Designing a minibinder against a bacterial HipA N-terminal subdomain 1 domain-containing protein

This site poses a problem of mixed chemistry. Tryptophan and leucine side chains on the target's helices offer nonpolar surface, while the neighbouring loops present backbone groups and charges that are costly to bury without a partner. A binder must cover the first kind of surface and still satisfy the second.

The target is a bacterial HipA N-terminal subdomain 1 domain-containing protein, or one domain of it: MKKIGRVFFRDTYAGKIEQADGAYQFTYDPEYLDRVDSHPISLTLPLRRDPYVEKTMIPFFDGLIPEGWLLNLAVKNWKIDRRDRMTLLLTLCEDCIGAVKIVNVSEEN

The starting design is a 91-residue minibinder: SEEDKISLEELEILLEIARKTRVIFEEVEKEADAAFESGTSTDETDLKYEKARNRFNHDVAALRKIKKDGGKSLQNEAARELYEREAPKFL

Computed backbone of the complex, before any changes:
């Protein structure tokens, strides 16, 4: 199962966050990068064409996931493995306040 | 099962957490807005804002998920009534 989130910055599509083959990848959308007014989604993820690739969830996105009692409640109620950082991100962080929003578009067929 | 759903007590805790963190975020947001308006924003003020925003988003995430699920995650009518009354303040 491949998990994919579309990442928006101030309601403009900025790129995608993916989990496949044991890795996490964030890639800025080429059209977003070509915009004159584009802004990085975080100071930790400067604009660039090459993907950000990590063996664990990319720190910026991992920081969006609740911790502690809040995480325990979510894991229990929605039956998510706490180690499955991508499912937690896509389930819990879709409608965050602020400039960055993530929309789950994972393949479920 | 109903045992896996969010109880009234758990919802009260979620709302109290959101209430407290909202106060903190509003204070930090006011500081960040003032720095922006005066042209004195720095990496430090931006980072402080980002951290407070993330904390608030963490604390309201379940409340948002409940809205998206149409309240199906709530255990009983008392929880649903409390949610409808209080949660929109944070959404």
């Amino acid at each position: 199962m491949k998990k994919i989130g579309r990442v928006f910055f101030r309601d403009t599509y900025a790129g995608k966050i993916e989990q496949a083959d044991g890795a996490y990848q964030f890639t800025y959308d080429p059209e977003y990068l070509d915009r004159v007014d584009s802004h990085p989604i975080s100071l930790t993820l400067p604009l660039r064409r090459d993907p950000y690739v990590e063996k664990t969830m990319i720190p910026f996105f991992d920081g969006l996931i609740p911790e502690g009692w809040l995480l325990n409640l979510a894991v229990k109620n929605w039956k998510i493995d706490r180690r499955d950082r991508m499912t937690l991100l896509l389930t819990l962080c879709e409608d965050c306040i602020g400039a960055v929003k993530i929309v789950n578009v994972s393949e479920e067929n | 099962s109903e045992e896996d759903k969010i109880s009234l007590e758990e919802l009260e805790i979620l709302l109290e957490i959101a209430r407290k963190t909202r106060v903190i975020f509003e204070e930090v947001e006011k500081e960040a807005d003032a720095a922006f308006e005066s042209g004195t924003s720095t990496d430090e003020t931006d980072l402080k804002y980002e951290k407070a925003r993330n904390r608030f988003n963490h604390d309201v995430a379940a409340l948002r998920k409940i809205k998206k699920d149409g309240g199906k995650s709530l255990q009983n009518e008392a929880a649903r009534e409390l949610y409808e009354r209080e949660a929109p303040k944070f959404l």

Every effect on binding described here rests on a computed assessment of the interface, not an experiment, and the structures are computed too. Each mutant is ranked against the parent sequence, meaning the best design up to that point. Edits are always in the binder, which meets the target mainly through its first and second helices.

Mutant 1. Arg64 to Gly removes a helix 2 side chain that lies along the target's Asp95, Cys96 and Ile97 and hydrogen-bonds to the Asp95 backbone. If this edit is made, predicted binding is likely to be comparable, so the parent sequence stays. The glycine only grazes target Asp95, suggesting that the arginine's contacts bring little net benefit.

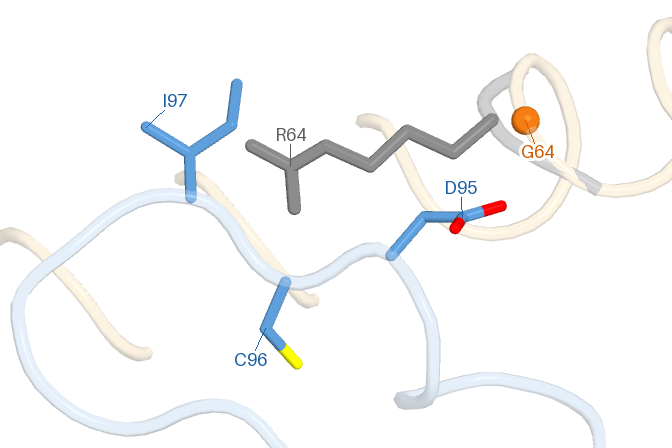
Arg64 to Gly beside target Asp95, Cys96 and Ile97, with the old side chain in gray, the new residue in orange and the target's residues in blue. Throughout, dashed lines are the polar contacts of just the one model drawn; the text follows the consensus of the predictions, so the two can differ.

Mutant 2. Ile6 to Ser is paired with Ile66 to Trp. Ile6, in the opening loop, rests against target Asn77 and Trp78, and Ile66 meets the same tryptophan from helix 2. Summary for the pair: a predicted setback, and neither edit is kept. The complex cannot be modelled reliably. Lost nonpolar contact or crowding around target Trp78 could be responsible, but the two edits cannot be separated here.

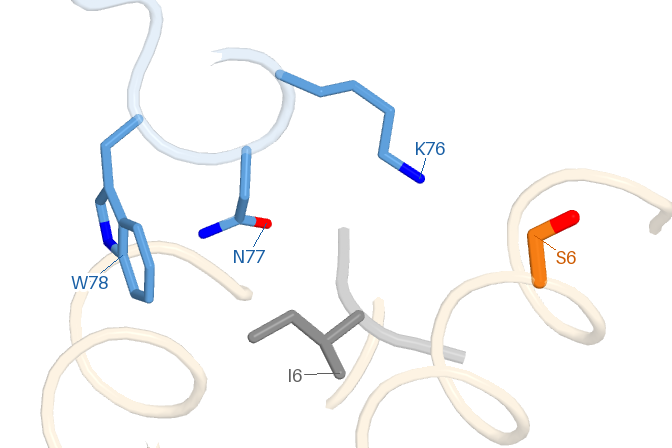
Ile6 to Ser, with the mutant superimposed on the earlier design's pose, near target Lys76, Asn77 and Trp78.

Mutant 3. Arg64 to Val again replaces the arginine lying along target Asp95 to Ile97. This variant's predicted affinity probably rises above that of the parent sequence, and it becomes the new parent. Valine hardly reaches target Asp95, but elsewhere binder Ile6 meets target Leu73, binder Asp43 meets target Leu43, and binder Glu50 hydrogen-bonds to target Ser42. The benefit may come indirectly, from how the binder settles.

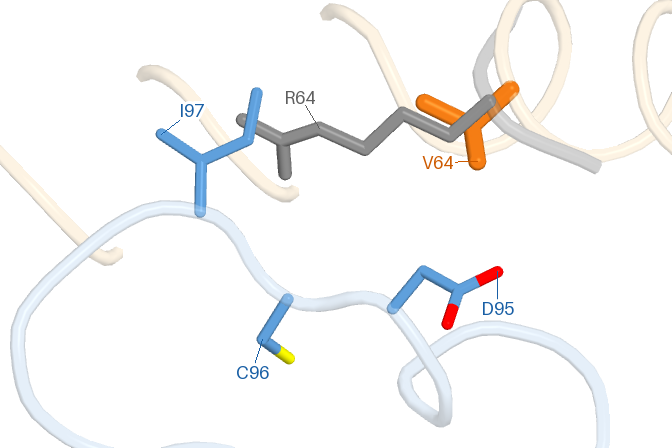
Arg64 to Val, shown with target Asp95, Cys96 and Ile97.

Mutant 4. Glu10 to Tyr and Phe25 to Ile both alter helix 1. Glu10 lies against target Trp69 and Leu73 and forms a salt bridge with Lys76, while Phe25 contacts target Ile97. If both edits are made, binding is expected to be poorer, so they are dropped. The binder adopts a different pose, with the tyrosine against target His39 and Pro40, hydrogen-bonded to the latter's backbone, and the isoleucine without a consistent partner. Losing either original contact might unsettle the earlier arrangement.

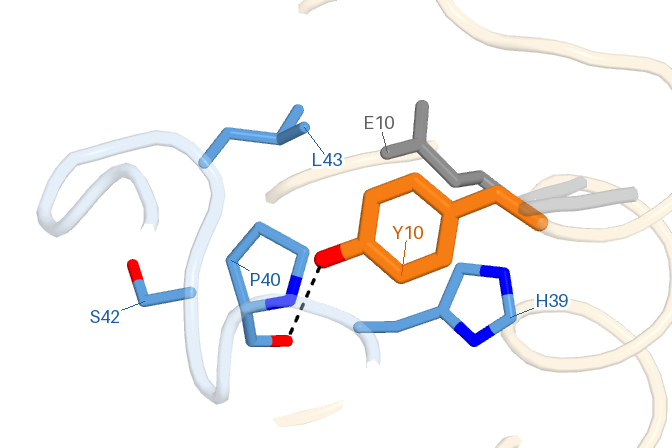
Glu10 to Tyr, with the old binder superimposed on the new pose, near target His39, Pro40, Ser42 and Leu43.

Mutant 5. Lys65 to Leu changes a helix 2 residue that lies across target Trp78 and Thr91. Summary for this edit: a large predicted setback, and lysine stays. No dependable model of the complex emerges. Lysine combines a long, flexible hydrocarbon stem with a charged tip, and the shorter, branched leucine may be a poor substitute for either feature.

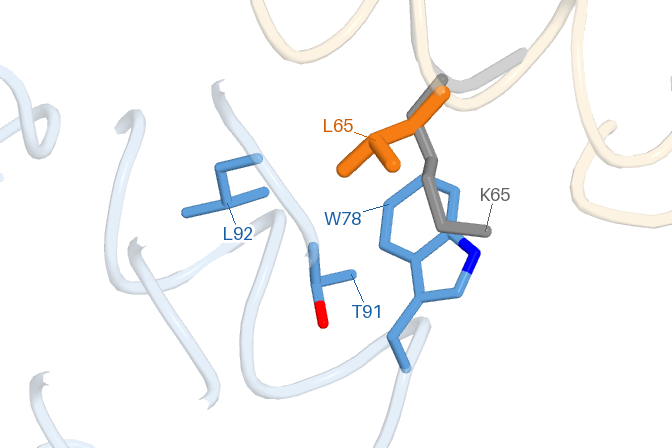
Lys65 to Leu, shown with target Trp78, Thr91 and Leu92.

Mutant 6. Asp59 to Pro replaces a helix 2 residue that only brushes target Leu70. The variant's computed affinity probably exceeds that of the parent sequence, and the edit is adopted. Proline sits against target Leu70, as does binder Ile17, and binder Asn54 gains a hydrogen bond to the target's Gly63 backbone, although some packing is lost elsewhere. Proline usually strains a helix, but exchanging a carboxylate for a nonpolar ring beside leucine may repay that cost.

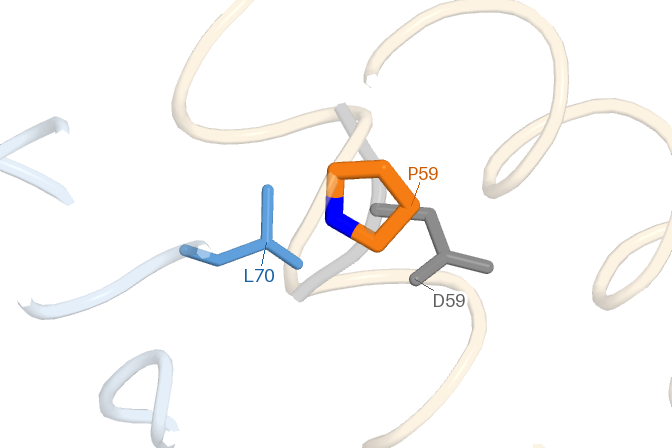
Asp59 to Pro beside target Leu70.

Mutant 7. Glu10 to Phe comes with Ile13 to Val. Both original helix 1 residues touch target Trp69, and the glutamate also contacts target Leu73 and pairs with Lys76. If these edits are made, predicted binding is likely to be far poorer, and neither is retained. The binder's placement becomes uncertain. Phenylalanine cannot form the salt bridge and valine has less reach toward the tryptophan, so either could contribute.

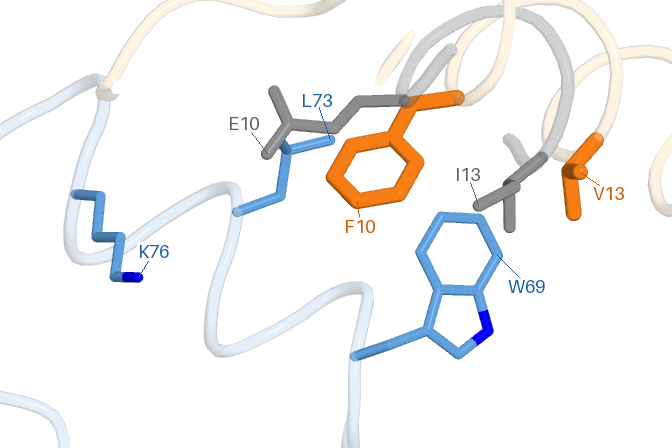
Glu10 to Phe and Ile13 to Val, shown with target Trp69, Leu73 and Lys76.

Mutant 8. Lys65 to Phe puts an aromatic ring where lysine now contacts target Trp78, Thr91 and Leu92. Summary for this edit: a large computed setback, leaving the parent sequence unchanged. The ring keeps those neighbours and adds target Ile80, while binder Lys68 loses its salt bridge to target Asp95. The extra nonpolar contact apparently cannot replace lysine's charge or flexibility.

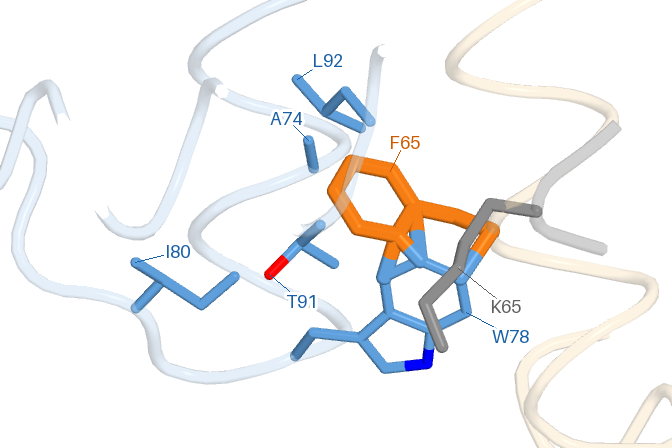
Lys65 to Phe among target Ala74, Trp78, Ile80, Thr91 and Leu92.

Mutant 9. Arg53 to Val shortens a helix 2 side chain that leans on target Ile97. The variant's predicted affinity probably stays level with that of the parent sequence, which is retained. Valine just skims target Ile97 and Gly98. Binder Leu47 gains contact with target Leu43 while binder Phe25 loses target Ile97, among other exchanges that may roughly cancel.

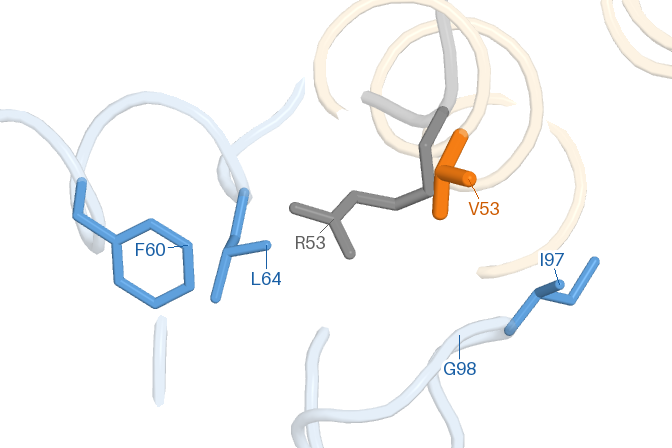
Arg53 to Val near target Phe60, Leu64, Ile97 and Gly98.

Mutant 10. Ile13 to Arg places a positive charge on helix 1, where isoleucine rests against target Trp69. If this edit is made, binding is expected to be better, and Arg13 joins the parent sequence. Arginine keeps the tryptophan contact, and binder Asn57 gains a hydrogen bond to the target's Leu64 backbone. Attraction between a cation and the electron-rich indole ring is a plausible reason.

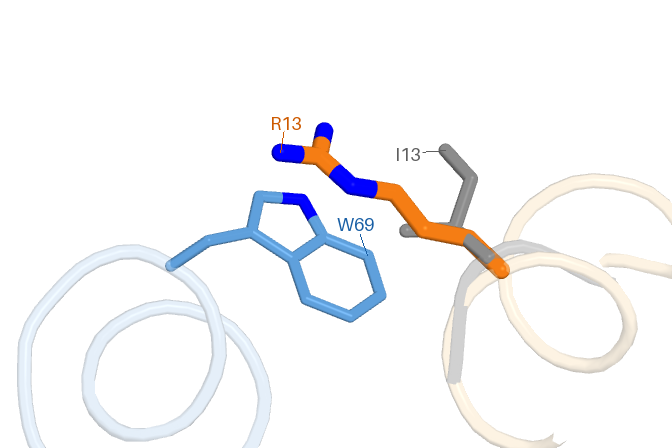
Ile13 to Arg beside target Trp69.

Mutant 11. Arg53 to Val is combined with His58 to Phe on helix 2. Arg53 touches target Leu64 and Ile97. His58 hydrogen-bonds to the backbone of target Gly63 and Ile65 and lies against Ile65, Pro66 and Glu67. Summary for the pair: a large predicted setback, and both are discarded. Valine makes only glancing contact, while phenylalanine meets target Pro66 and Leu70 without histidine's hydrogen bonds. Since Arg53 to Val alone is neutral in an earlier parent, those missing bonds are the likelier cause.

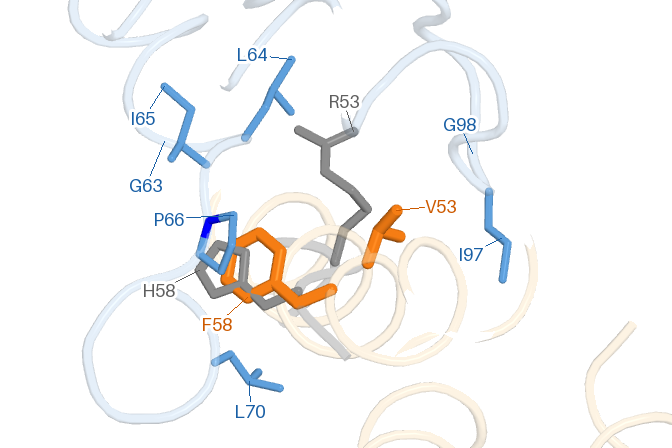
His58 to Phe and Arg53 to Val, shown with target Gly63 through Pro66, Leu70, Ile97 and Gly98.

Mutant 12. Lys65 to Leu is now made in the current parent sequence, where lysine contacts target Trp78, Thr91 and Leu92. The variant's modelled affinity probably sinks below the parent's, and the edit is set aside. Leucine retains the same neighbours, though binder His58 loses contact with target Glu67. Local packing does not explain the decline, which again suggests a role for lysine's charge or flexibility.

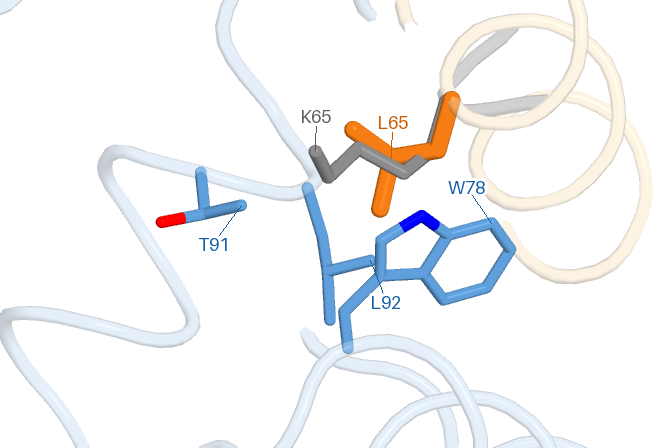
Lys65 to Leu beside target Trp78, Thr91 and Leu92.

Mutant 13. Val64 to Arg restores the starting residue where valine scarcely reaches target Asp95. If this edit is made, predicted binding is likely to be comparable, so valine remains. Arginine recovers its hydrogen bond to the target's Asp95 backbone, but binder Asn57 loses its bond to target Leu64. Valine's earlier advantage therefore seems to depend on the surrounding sequence.

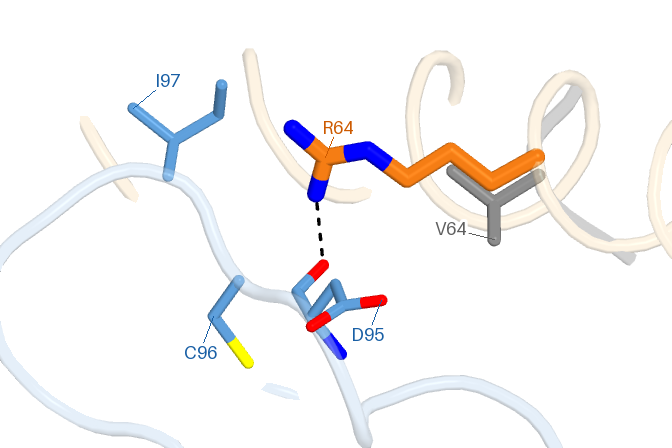
Val64 to Arg, shown with target Asp95, Cys96 and Ile97.

Mutant 14. Asp43 to Leu and Ala62 to Ile add nonpolar surface to helix 2. Binder Asp43 makes only marginal contact with target Leu43, as binder Ala62 does with target Trp78. Summary for the pair: a predicted improvement, and both enter the parent sequence. The new leucine rests on the target's Leu43, and the isoleucine nestles among target Pro66, Leu70, Ala74 and Trp78. Both plausibly bury more hydrophobic surface, and neither can be credited alone.

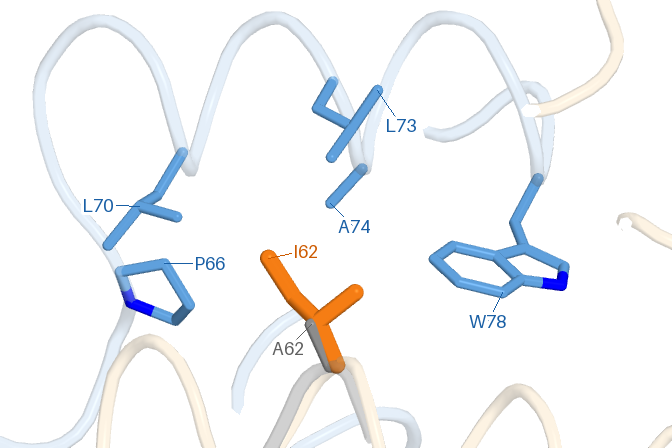
Ala62 to Ile among target Pro66, Leu70, Leu73, Ala74 and Trp78.

Mutant 15. Ile6 to Ala trims the loop residue that now touches target Leu73 and Asn77. The variant's computed affinity probably matches that of the parent sequence, which stays. Alanine has no lasting contact, and the salt bridge from binder Asp4 to target Lys79 disappears, while binder Ser73 reaches target Asn77. The opening loop appears to contribute little net binding in these models.

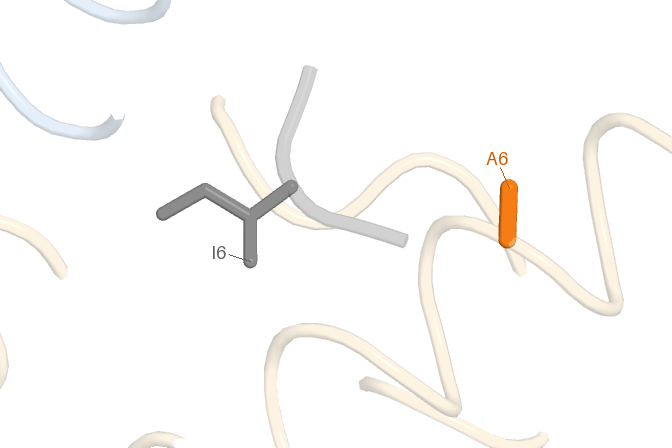
Ile6 to Ala, with the old binder superimposed on the new pose and no target residue near enough to draw.

Mutant 16. Thr42 to Tyr accompanies Ile62 to Tyr. Thr42, in a loop, only brushes target Leu43, whereas Ile62 sits among target Pro66, Leu70, Ala74 and Trp78. If both edits are made, binding is expected to be far poorer, so neither is kept. Binder Tyr42 finds no stable partner. Binder Tyr62 leaves target Pro66 and Leu70 and hydrogen-bonds to target Asn77 and the Leu73 backbone. It may be too long for the space isoleucine fills, although its effect is not isolated.

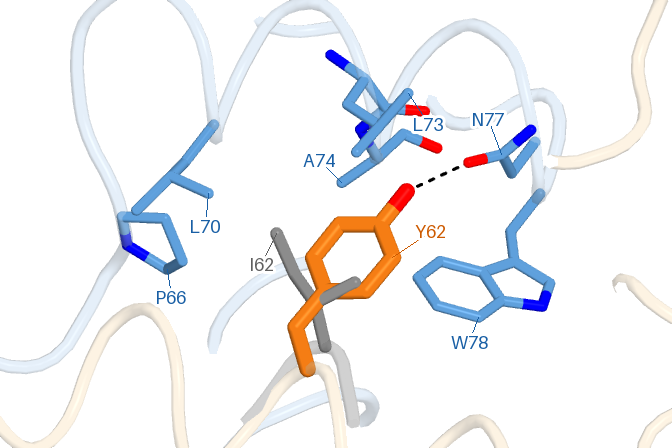
Ile62 to Tyr among target Pro66, Leu70, Leu73, Ala74, Asn77 and Trp78.

Mutant 17. Arg13 to Lys exchanges one cation for another against target Trp69. Summary for this edit: a neutral change in predicted binding, and arginine stays. Lysine keeps the tryptophan contact, while binder Arg53 loses target Leu64. This fits the idea that a long, positively charged side chain matters more here than the guanidinium group itself.

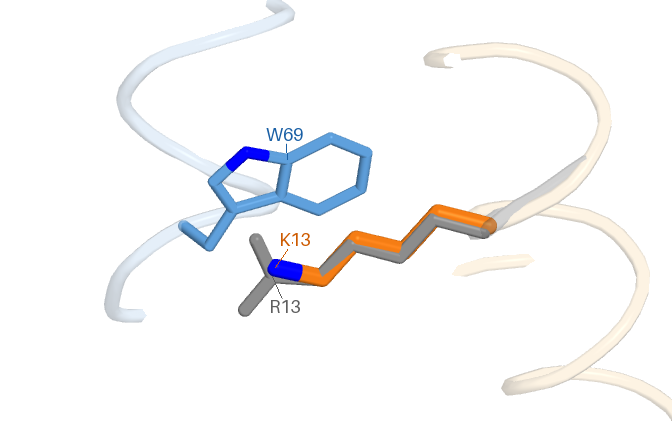
Arg13 to Lys beside target Trp69.

Mutant 18. Ile6 to Thr introduces a hydroxyl where isoleucine meets target Leu73 and Asn77. The variant's predicted affinity probably stays level with that of the parent sequence, and the edit is not adopted. Threonine still touches target Leu73 and hydrogen-bonds to Asn77, and binder Lys5 gains a backbone hydrogen bond with target Lys76. Such bonds may merely replace ones made to water.

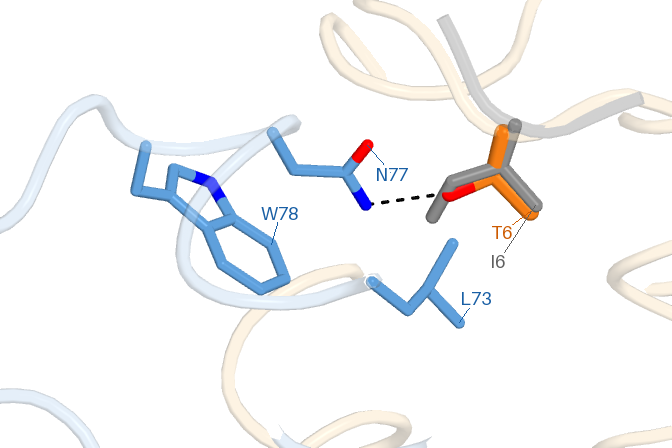
Ile6 to Thr near target Leu73, Asn77 and Trp78.

Mutant 19. Asp46 to Met and Asn54 to Thr alter helix 2 residues that hydrogen-bond to the target backbone, at Leu43 and Gly63 respectively. If these edits are made, predicted binding is likely to be poorer, and the parent sequence stands. Methionine lies against target Leu43 and threonine against target Leu64, but neither keeps its hydrogen bond. A new salt bridge from binder Arg55 to target Glu67 apparently cannot compensate, and either edit could bear the cost.

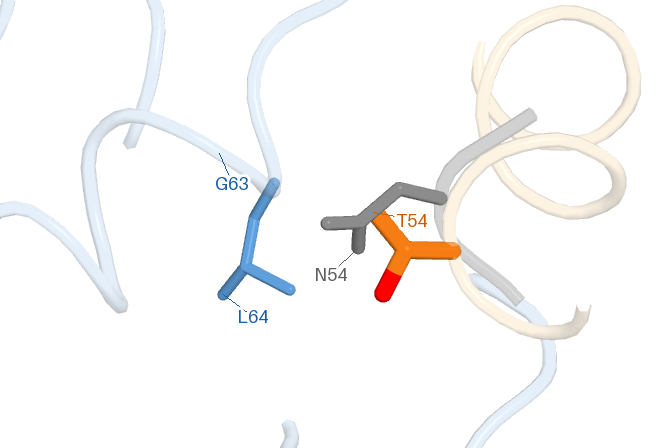
Asn54 to Thr beside target Gly63 and Leu64.

The best design overall is mutant 14, which carries Ile13 to Arg, Asp43 to Leu, Asp59 to Pro, Ala62 to Ile and Arg64 to Val. It is predicted to bind far better than the starting design, and its interface is modelled with confidence.

Its sequence is: SEEDKISLEELERLLEIARKTRVIFEEVEKEADAAFESGTSTLETDLKYEKARNRFNHPVAILVKIKKDGGKSLQNEAARELYEREAPKFL

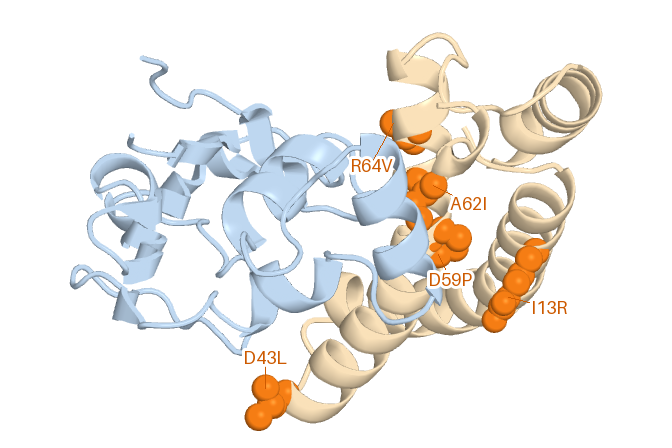
The whole final complex, with the target pale blue, the binder pale orange and the side chains that differ from the start as orange spheres.

What does this target want from a binder? The predictions favor a helix 2 that combines fitted nonpolar side chains with polar groups directed at the target backbone. Binder Pro59 and Ile62 cover the patch around target Leu70 and Trp78, and binder Leu43 covers target Leu43, although the gains at positions 43 and 62 are seen only together. Binder His58, Asp46, Asn54 and Asn57 supply hydrogen bonds to the backbone, with the clearest evidence for histidine. Position 65 favors lysine over leucine or phenylalanine.

On helix 1, the predictions favor arginine or lysine at position 13, beside target Trp69, and more tentatively glutamate at position 10, opposite target Lys76. Binder positions 6, 53 and 64 tolerate the single edits tried. The models disfavor the double mutants that put large aromatics at position 62 or 66, and they repeatedly argue against trading the polar or charged groups at positions 10, 58 and 65 for hydrophobic bulk.